Shaping an antibody Fv against a HicA family toxin

Our target is a type II toxin-antitoxin system HicA family toxin from Candidatus Paceibacterota: MGNLPRKRKKILAVLECLGFVLDVGTGRGGHYKYRHPSRVPIVDNQRPFIMVPRHDFEHGNLHQIIERELMCFGFSKKEIKDCC

Our starting antibody Fv is: VH: QVQLQQPGAELVMPGASVKLSCKASGYTFTSSFMHWVKQRPGEGLEWIGEIFVVLGFTNDNQKFKGKATLTVDKSSSTAYMQLSSLTSEDSAVYYCAREQMGEDPTLAMDYWGQGTSVTVSS VL: DIQMTQSPSSLSASLGGKVTITCKASQDIYSSLAWYQHKPGKGPRLLIHYASTLFPGIPSRFSGSGSGRDYSFSISNLEPVDIATYYCLQTYDPWTFGAGTKLELK

The site combines a helical face of the target, carrying Gln64, Ile65, Arg68, Met71 and Cys72, with loops that include Ile42 to Gln46 and Gly74 to Ser76. Numbering runs sequentially along each chain, without an antibody scheme. Every structure and binding outcome here is computed, not measured.

We begin with threonine in place of heavy-chain Phe52 and asparagine in place of heavy-chain Gly102. Computed binding drops sharply. The original ring rests against the target's Val43 and Met71, and threonine offers much less hydrophobic surface. The variant cannot be placed reliably, however, and either mutation could be responsible.

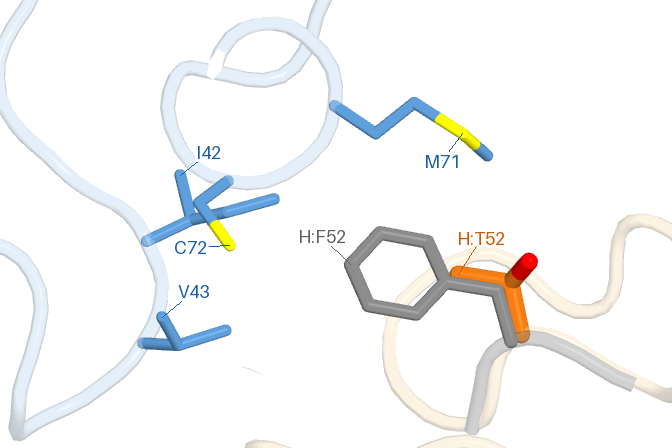
Heavy-chain Phe52 (old, gray) and threonine (new, orange) are overlaid on the earlier pose beside target Ile42, Val43 and Met71 (blue). Each close-up shows one of several predicted models, with close polar atoms joined by dashes; the text goes by what most predictions agree on, which may be fewer bonds.

Next comes proline in place of heavy-chain Gly102, and the predicted effect is negative. Proline presses against the target's Asn45 and Gln46, which glycine only grazes. But neighboring heavy-chain Glu103 loses its backbone hydrogen bond to target Asn45 and its salt bridge to target Arg47, suggesting that the rigid ring distorts the loop.

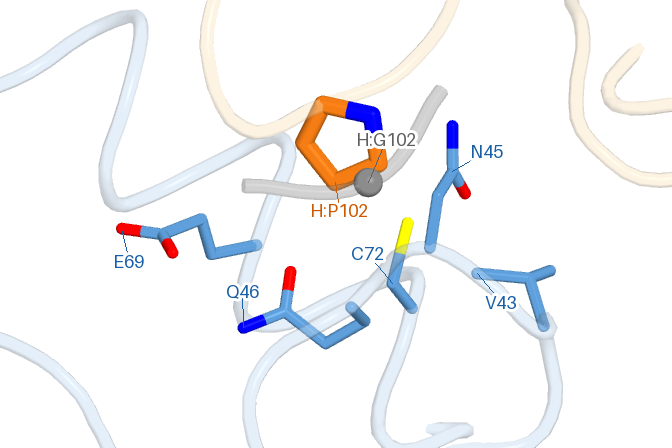
Proline replaces heavy-chain Gly102 near target Asn45 and Gln46.

With aspartate in place of heavy-chain Gly102 and phenylalanine in place of light-chain Asp93, the antibody is predicted to bind worse. Asp93 originally touches the target's Met1. The new arrangement is too uncertain to read contacts from, so the cause stays open.

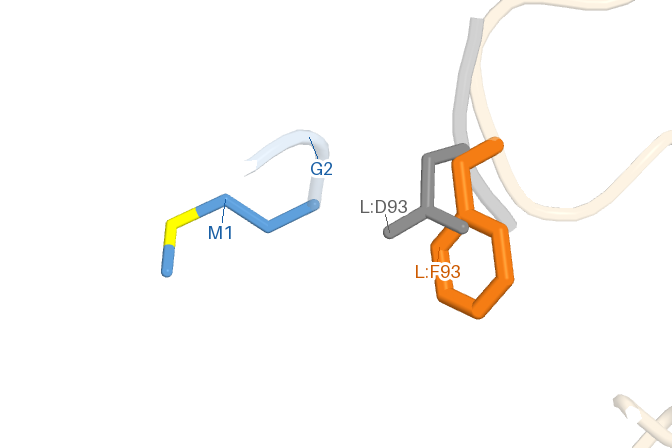
Phenylalanine replaces light-chain Asp93 near target Met1 and Gly2.

Now we take tyrosine in place of heavy-chain Phe57 and aspartate in place of light-chain Tyr92. Computed binding goes up, and both mutations carry forward. The new tyrosine keeps the contact with target Ser76. The aspartate gives up a hydrogen bond to target Arg6 and bonds to target Gln64 through its side chain instead of its backbone. We cannot credit either mutation alone.

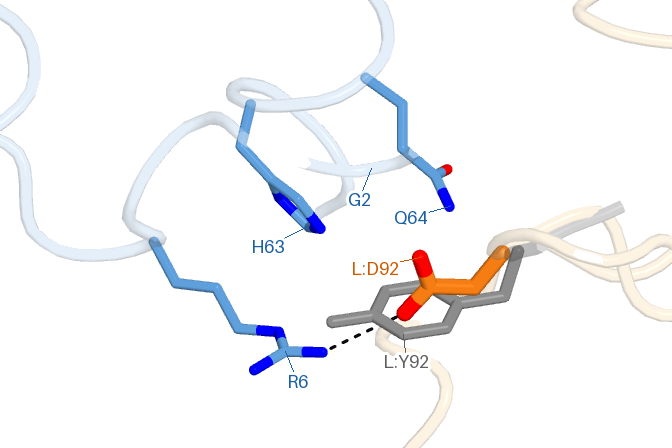
Aspartate replaces light-chain Tyr92 near target Arg6 and Gln64.

Tryptophan in place of heavy-chain Tyr57 has a positive predicted effect and joins the best design so far. Its larger ring reaches the target's Phe75 as well as Ser76. That broader coverage plausibly outweighs the contact that heavy-chain Leu55 loses with target Gly74.

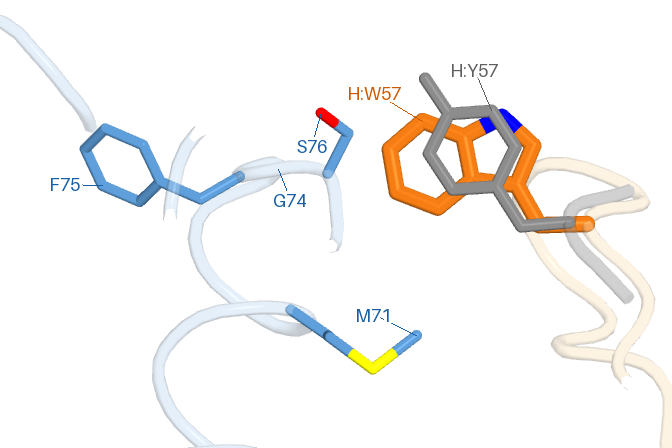
Tryptophan replaces heavy-chain Tyr57 near target Phe75 and Ser76.

The next round puts leucine in place of heavy-chain Trp57 and histidine in place of light-chain Tyr30. This pair is predicted to bind much worse. Histidine preserves the hydrogen bond to target Arg6, while leucine no longer reaches target Phe75. Losing the broad ring is a likely cause, though histidine may contribute.

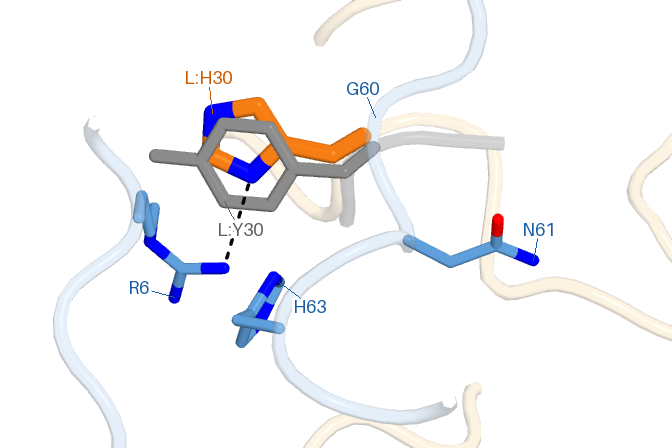
Histidine replaces light-chain Tyr30 near target Arg6 and Gly60.

Leucine in place of light-chain Tyr30 leaves computed binding about level, so tyrosine stays. Leucine still lies against target Arg6 but loses the hydrogen bond to it, along with the contact to target His63. The backbone of light-chain Asp28 now bonds to that arginine, perhaps compensating.

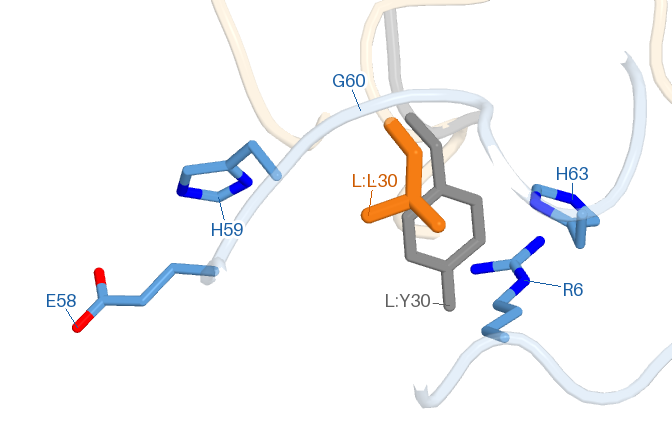
Leucine replaces light-chain Tyr30 near target Arg6 and His63.

With isoleucine in place of heavy-chain Val54 and proline in place of heavy-chain Leu107, computed binding goes down. Isoleucine touches the target's Ile42 and Val43 just as valine does. Proline keeps target Ile65 but loses Gln64, and may also constrain its own loop. The two effects cannot be separated.

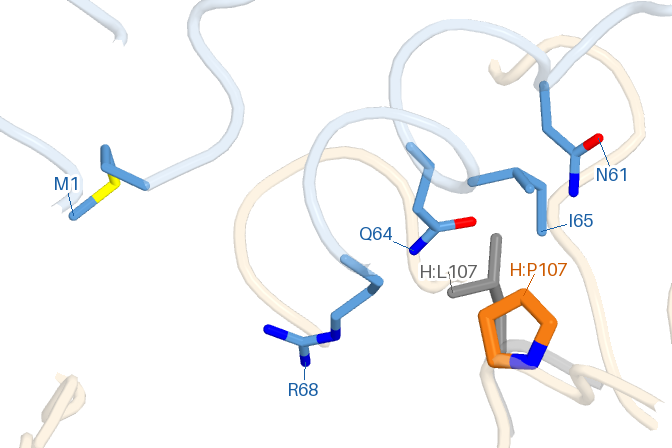
Proline replaces heavy-chain Leu107 near target Gln64 and Ile65.

We then try phenylalanine in place of heavy-chain Leu55 and glutamate in place of heavy-chain Met101. The predicted effect is strongly negative, and no dependable complex emerges. The original leucine meets target Ile42, and the methionine lies against target Arg68 and Cys72. Burying a charge could be costly, as could crowding in a ring.

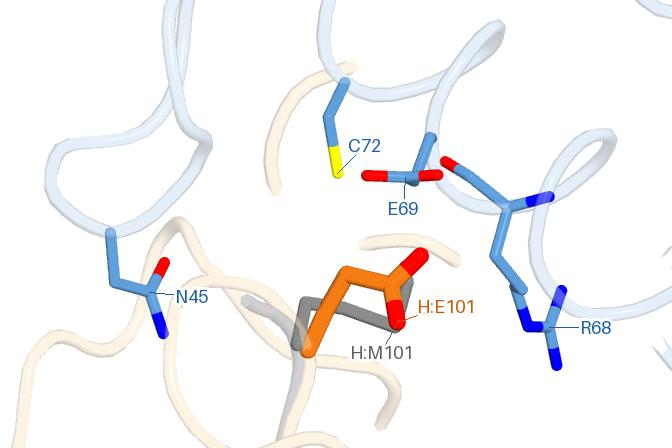
Glutamate in place of heavy-chain Met101 is overlaid on the earlier pose near target Arg68 and Cys72.

Glutamine in place of light-chain Ser32 makes little predicted difference and is set aside. The longer side chain contacts the target's Asn61 and Gln64, but both it and light-chain Asp92 lose hydrogen bonds to Gln64. Added packing seems to balance lost polar contacts.

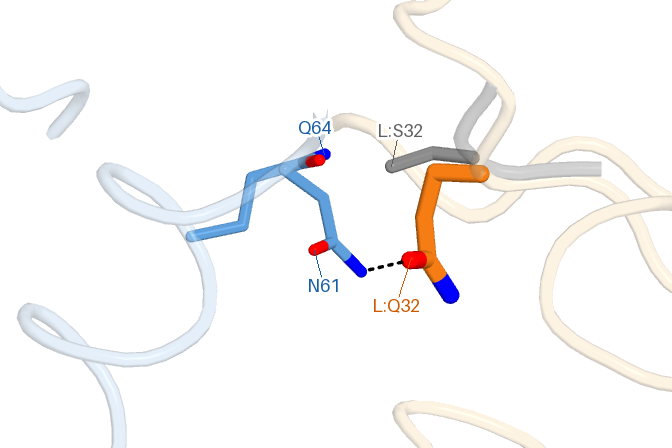
Glutamine replaces light-chain Ser32 near target Asn61 and Gln64.

Next are isoleucine in place of heavy-chain Glu99 and phenylalanine in place of heavy-chain Pro105. Computed binding hardly moves, and the pair is not kept. The salt bridge from Glu99 to target Arg68 disappears, while phenylalanine reaches target Ile65, where proline has no lasting contact in the best design so far.

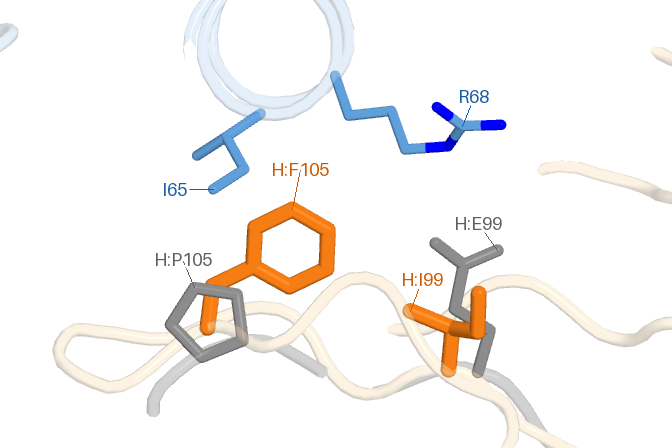
Isoleucine and phenylalanine replace heavy-chain Glu99 and Pro105 near target Ile65 and Arg68.

With leucine in place of heavy-chain Phe33 and glycine in place of heavy-chain Glu50, predicted binding is about the same, and neither is retained. Leucine keeps target Arg68 but loses Met71, and glycine removes a salt bridge to that arginine. New contacts may compensate: heavy-chain Met101 reaches target Met71, and heavy-chain Glu103 pairs with target Arg47.

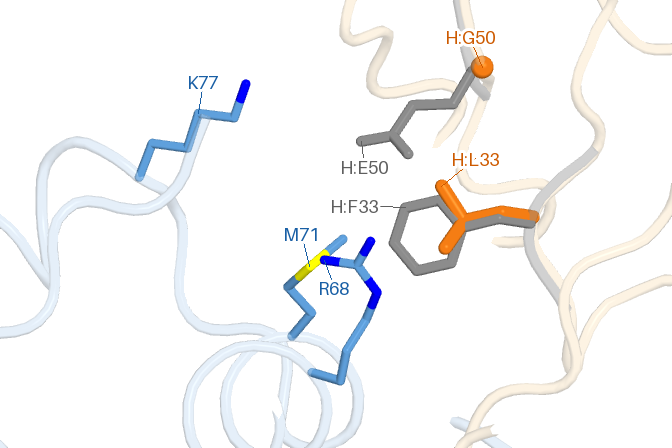
Leucine and glycine replace heavy-chain Phe33 and Glu50 near target Arg68 and Met71.

Now consider phenylalanine in place of heavy-chain Pro105 alone. This variant is predicted to bind better and becomes the best design so far. The ring spreads across the target's Ile65, Arg68, Glu69 and Cys72. Since the same mutation brings no gain alongside isoleucine at heavy-chain position 99, the glutamate there appears useful, perhaps because it holds the arginine in position.

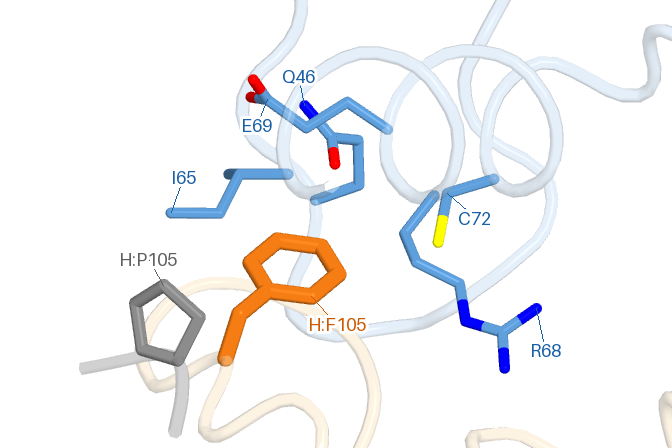
Phenylalanine replaces heavy-chain Pro105 near target Ile65, Arg68, Glu69 and Cys72.

Proline in place of heavy-chain Phe52, together with isoleucine in place of heavy-chain Phe105, sends computed binding far down. Proline abandons the target's Ile42, Val43 and Met71, while isoleucine falls short of its Glu69 and Cys72. Both mutations remove aromatic surface, and either could dominate the loss.

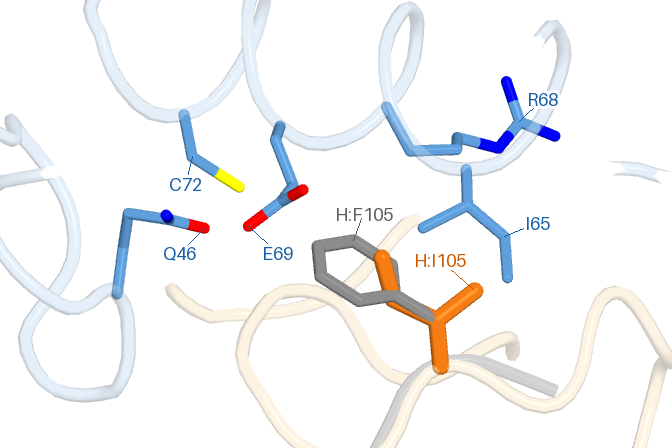
Isoleucine replaces heavy-chain Phe105 near target Ile65, Arg68, Glu69 and Cys72.

For tyrosine in place of light-chain Asp93, the predicted effect is neutral, so aspartate remains. Tyrosine keeps target Met1 and adds a hydrogen bond to target Arg68. The gain may be cancelled by hydrogen bonds lost between heavy-chain Met101 and target Asn45, and between light-chain Asp92 and target Gln64.

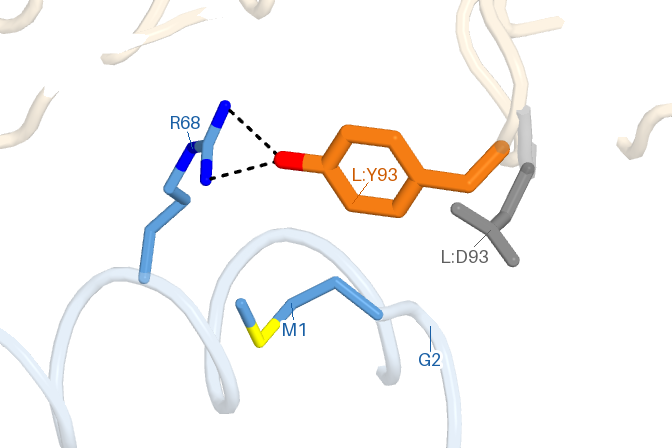
Tyrosine replaces light-chain Asp93 near target Met1 and Arg68.

With threonine in place of heavy-chain Val54, the antibody is predicted to bind far worse. The contacts do not explain this, since threonine keeps target Ile42 and even adds Val43. The two side chains have similar shapes, so the cost may come from setting a hydroxyl against a hydrophobic patch.

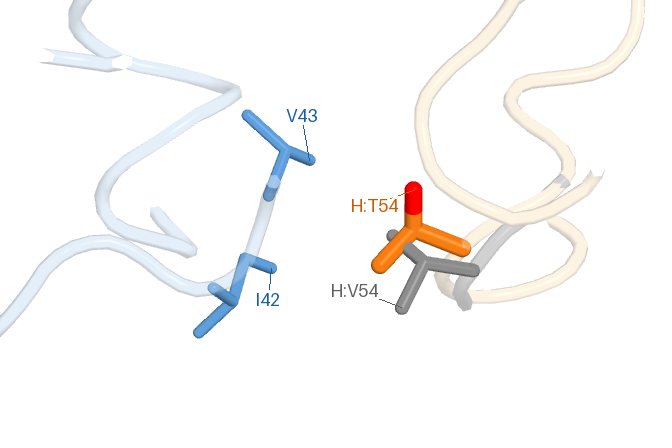
Threonine replaces heavy-chain Val54 near target Ile42 and Val43.

Tyrosine in place of heavy-chain Leu107 has a strongly negative predicted effect. On the target's helix, it keeps Gln64 but trades Ile65 for Arg68. The bulkier, more polar ring may fit poorly, and a new salt bridge from light-chain Asp92 to target Arg6 does not rescue it.

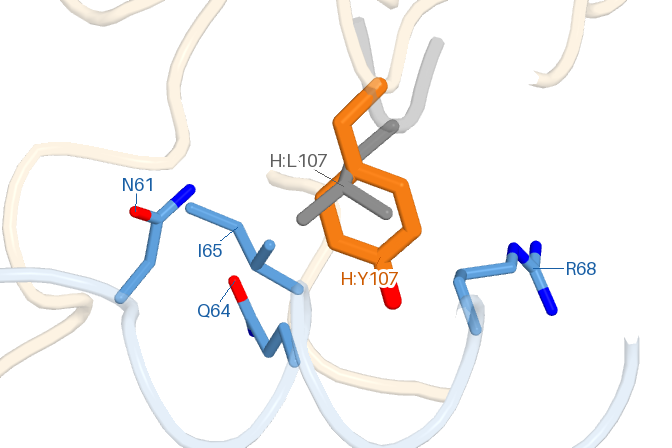
Tyrosine replaces heavy-chain Leu107 near target Gln64, Ile65 and Arg68.

With aspartate in place of heavy-chain Phe33, computed binding falls steeply, and the complex has no trustworthy arrangement. The original ring lies against target Arg68 and Met71. Leucine is tolerated here in the earlier paired round, so this position seems to need nonpolar surface, despite the nearby positive charge.

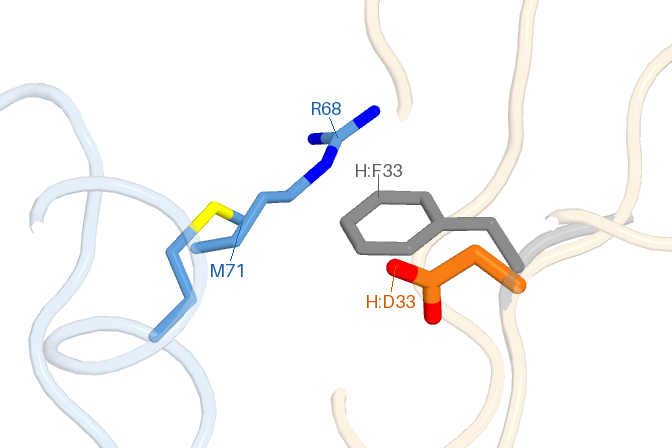
Aspartate in place of heavy-chain Phe33 is overlaid on the earlier pose near target Arg68 and Met71.

The best design overall carries tryptophan in place of heavy-chain Phe57, phenylalanine in place of heavy-chain Pro105 and aspartate in place of light-chain Tyr92. Its interface is modelled with confidence, and it is predicted to bind far better than the starting antibody.

Here is its sequence: VH: QVQLQQPGAELVMPGASVKLSCKASGYTFTSSFMHWVKQRPGEGLEWIGEIFVVLGWTNDNQKFKGKATLTVDKSSSTAYMQLSSLTSEDSAVYYCAREQMGEDFTLAMDYWGQGTSVTVSS VL: DIQMTQSPSSLSASLGGKVTITCKASQDIYSSLAWYQHKPGKGPRLLIHYASTLFPGIPSRFSGSGSGRDYSFSISNLEPVDIATYYCLQTDDPWTFGAGTKLELK

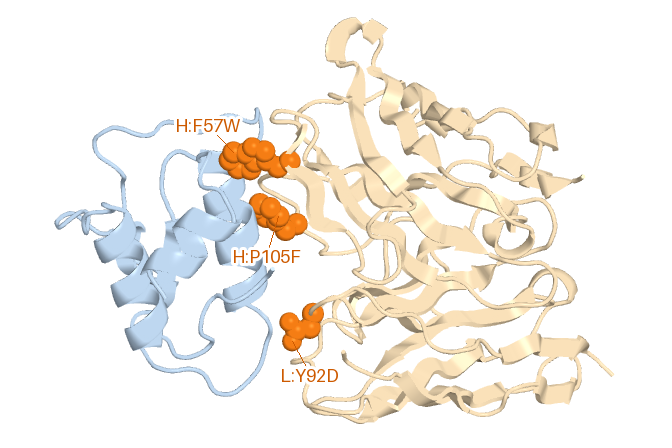
The final complex shows the target in pale blue, the antibody in pale orange and the mutated side chains as orange spheres.

So what does this target want? The predictions favor broad aromatic side chains: heavy-chain Trp57 over the target's Gly74 to Ser76, and heavy-chain Phe105 across its helix. They also favor keeping heavy-chain Phe33, Phe52, Val54, Leu55, Met101 and Leu107 nonpolar, with the clearest evidence at positions 33, 54 and 107.

Around that core, heavy-chain Glu50 and Glu99 pair with target Arg68, though Glu50 can be lost in one combination at little predicted cost. Light-chain Ser32, Thr91 and Asp92 supply hydrogen bonds to target Gln64, while light-chain positions 30, 32 and 93 tolerate some change.

On the heavy chain, the predictions argue against aspartate at 33, a hydroxyl at 54, tyrosine at 107 and replacing Gly102. They favor added contact when it suits the target's local chemistry and preserves the surrounding interactions.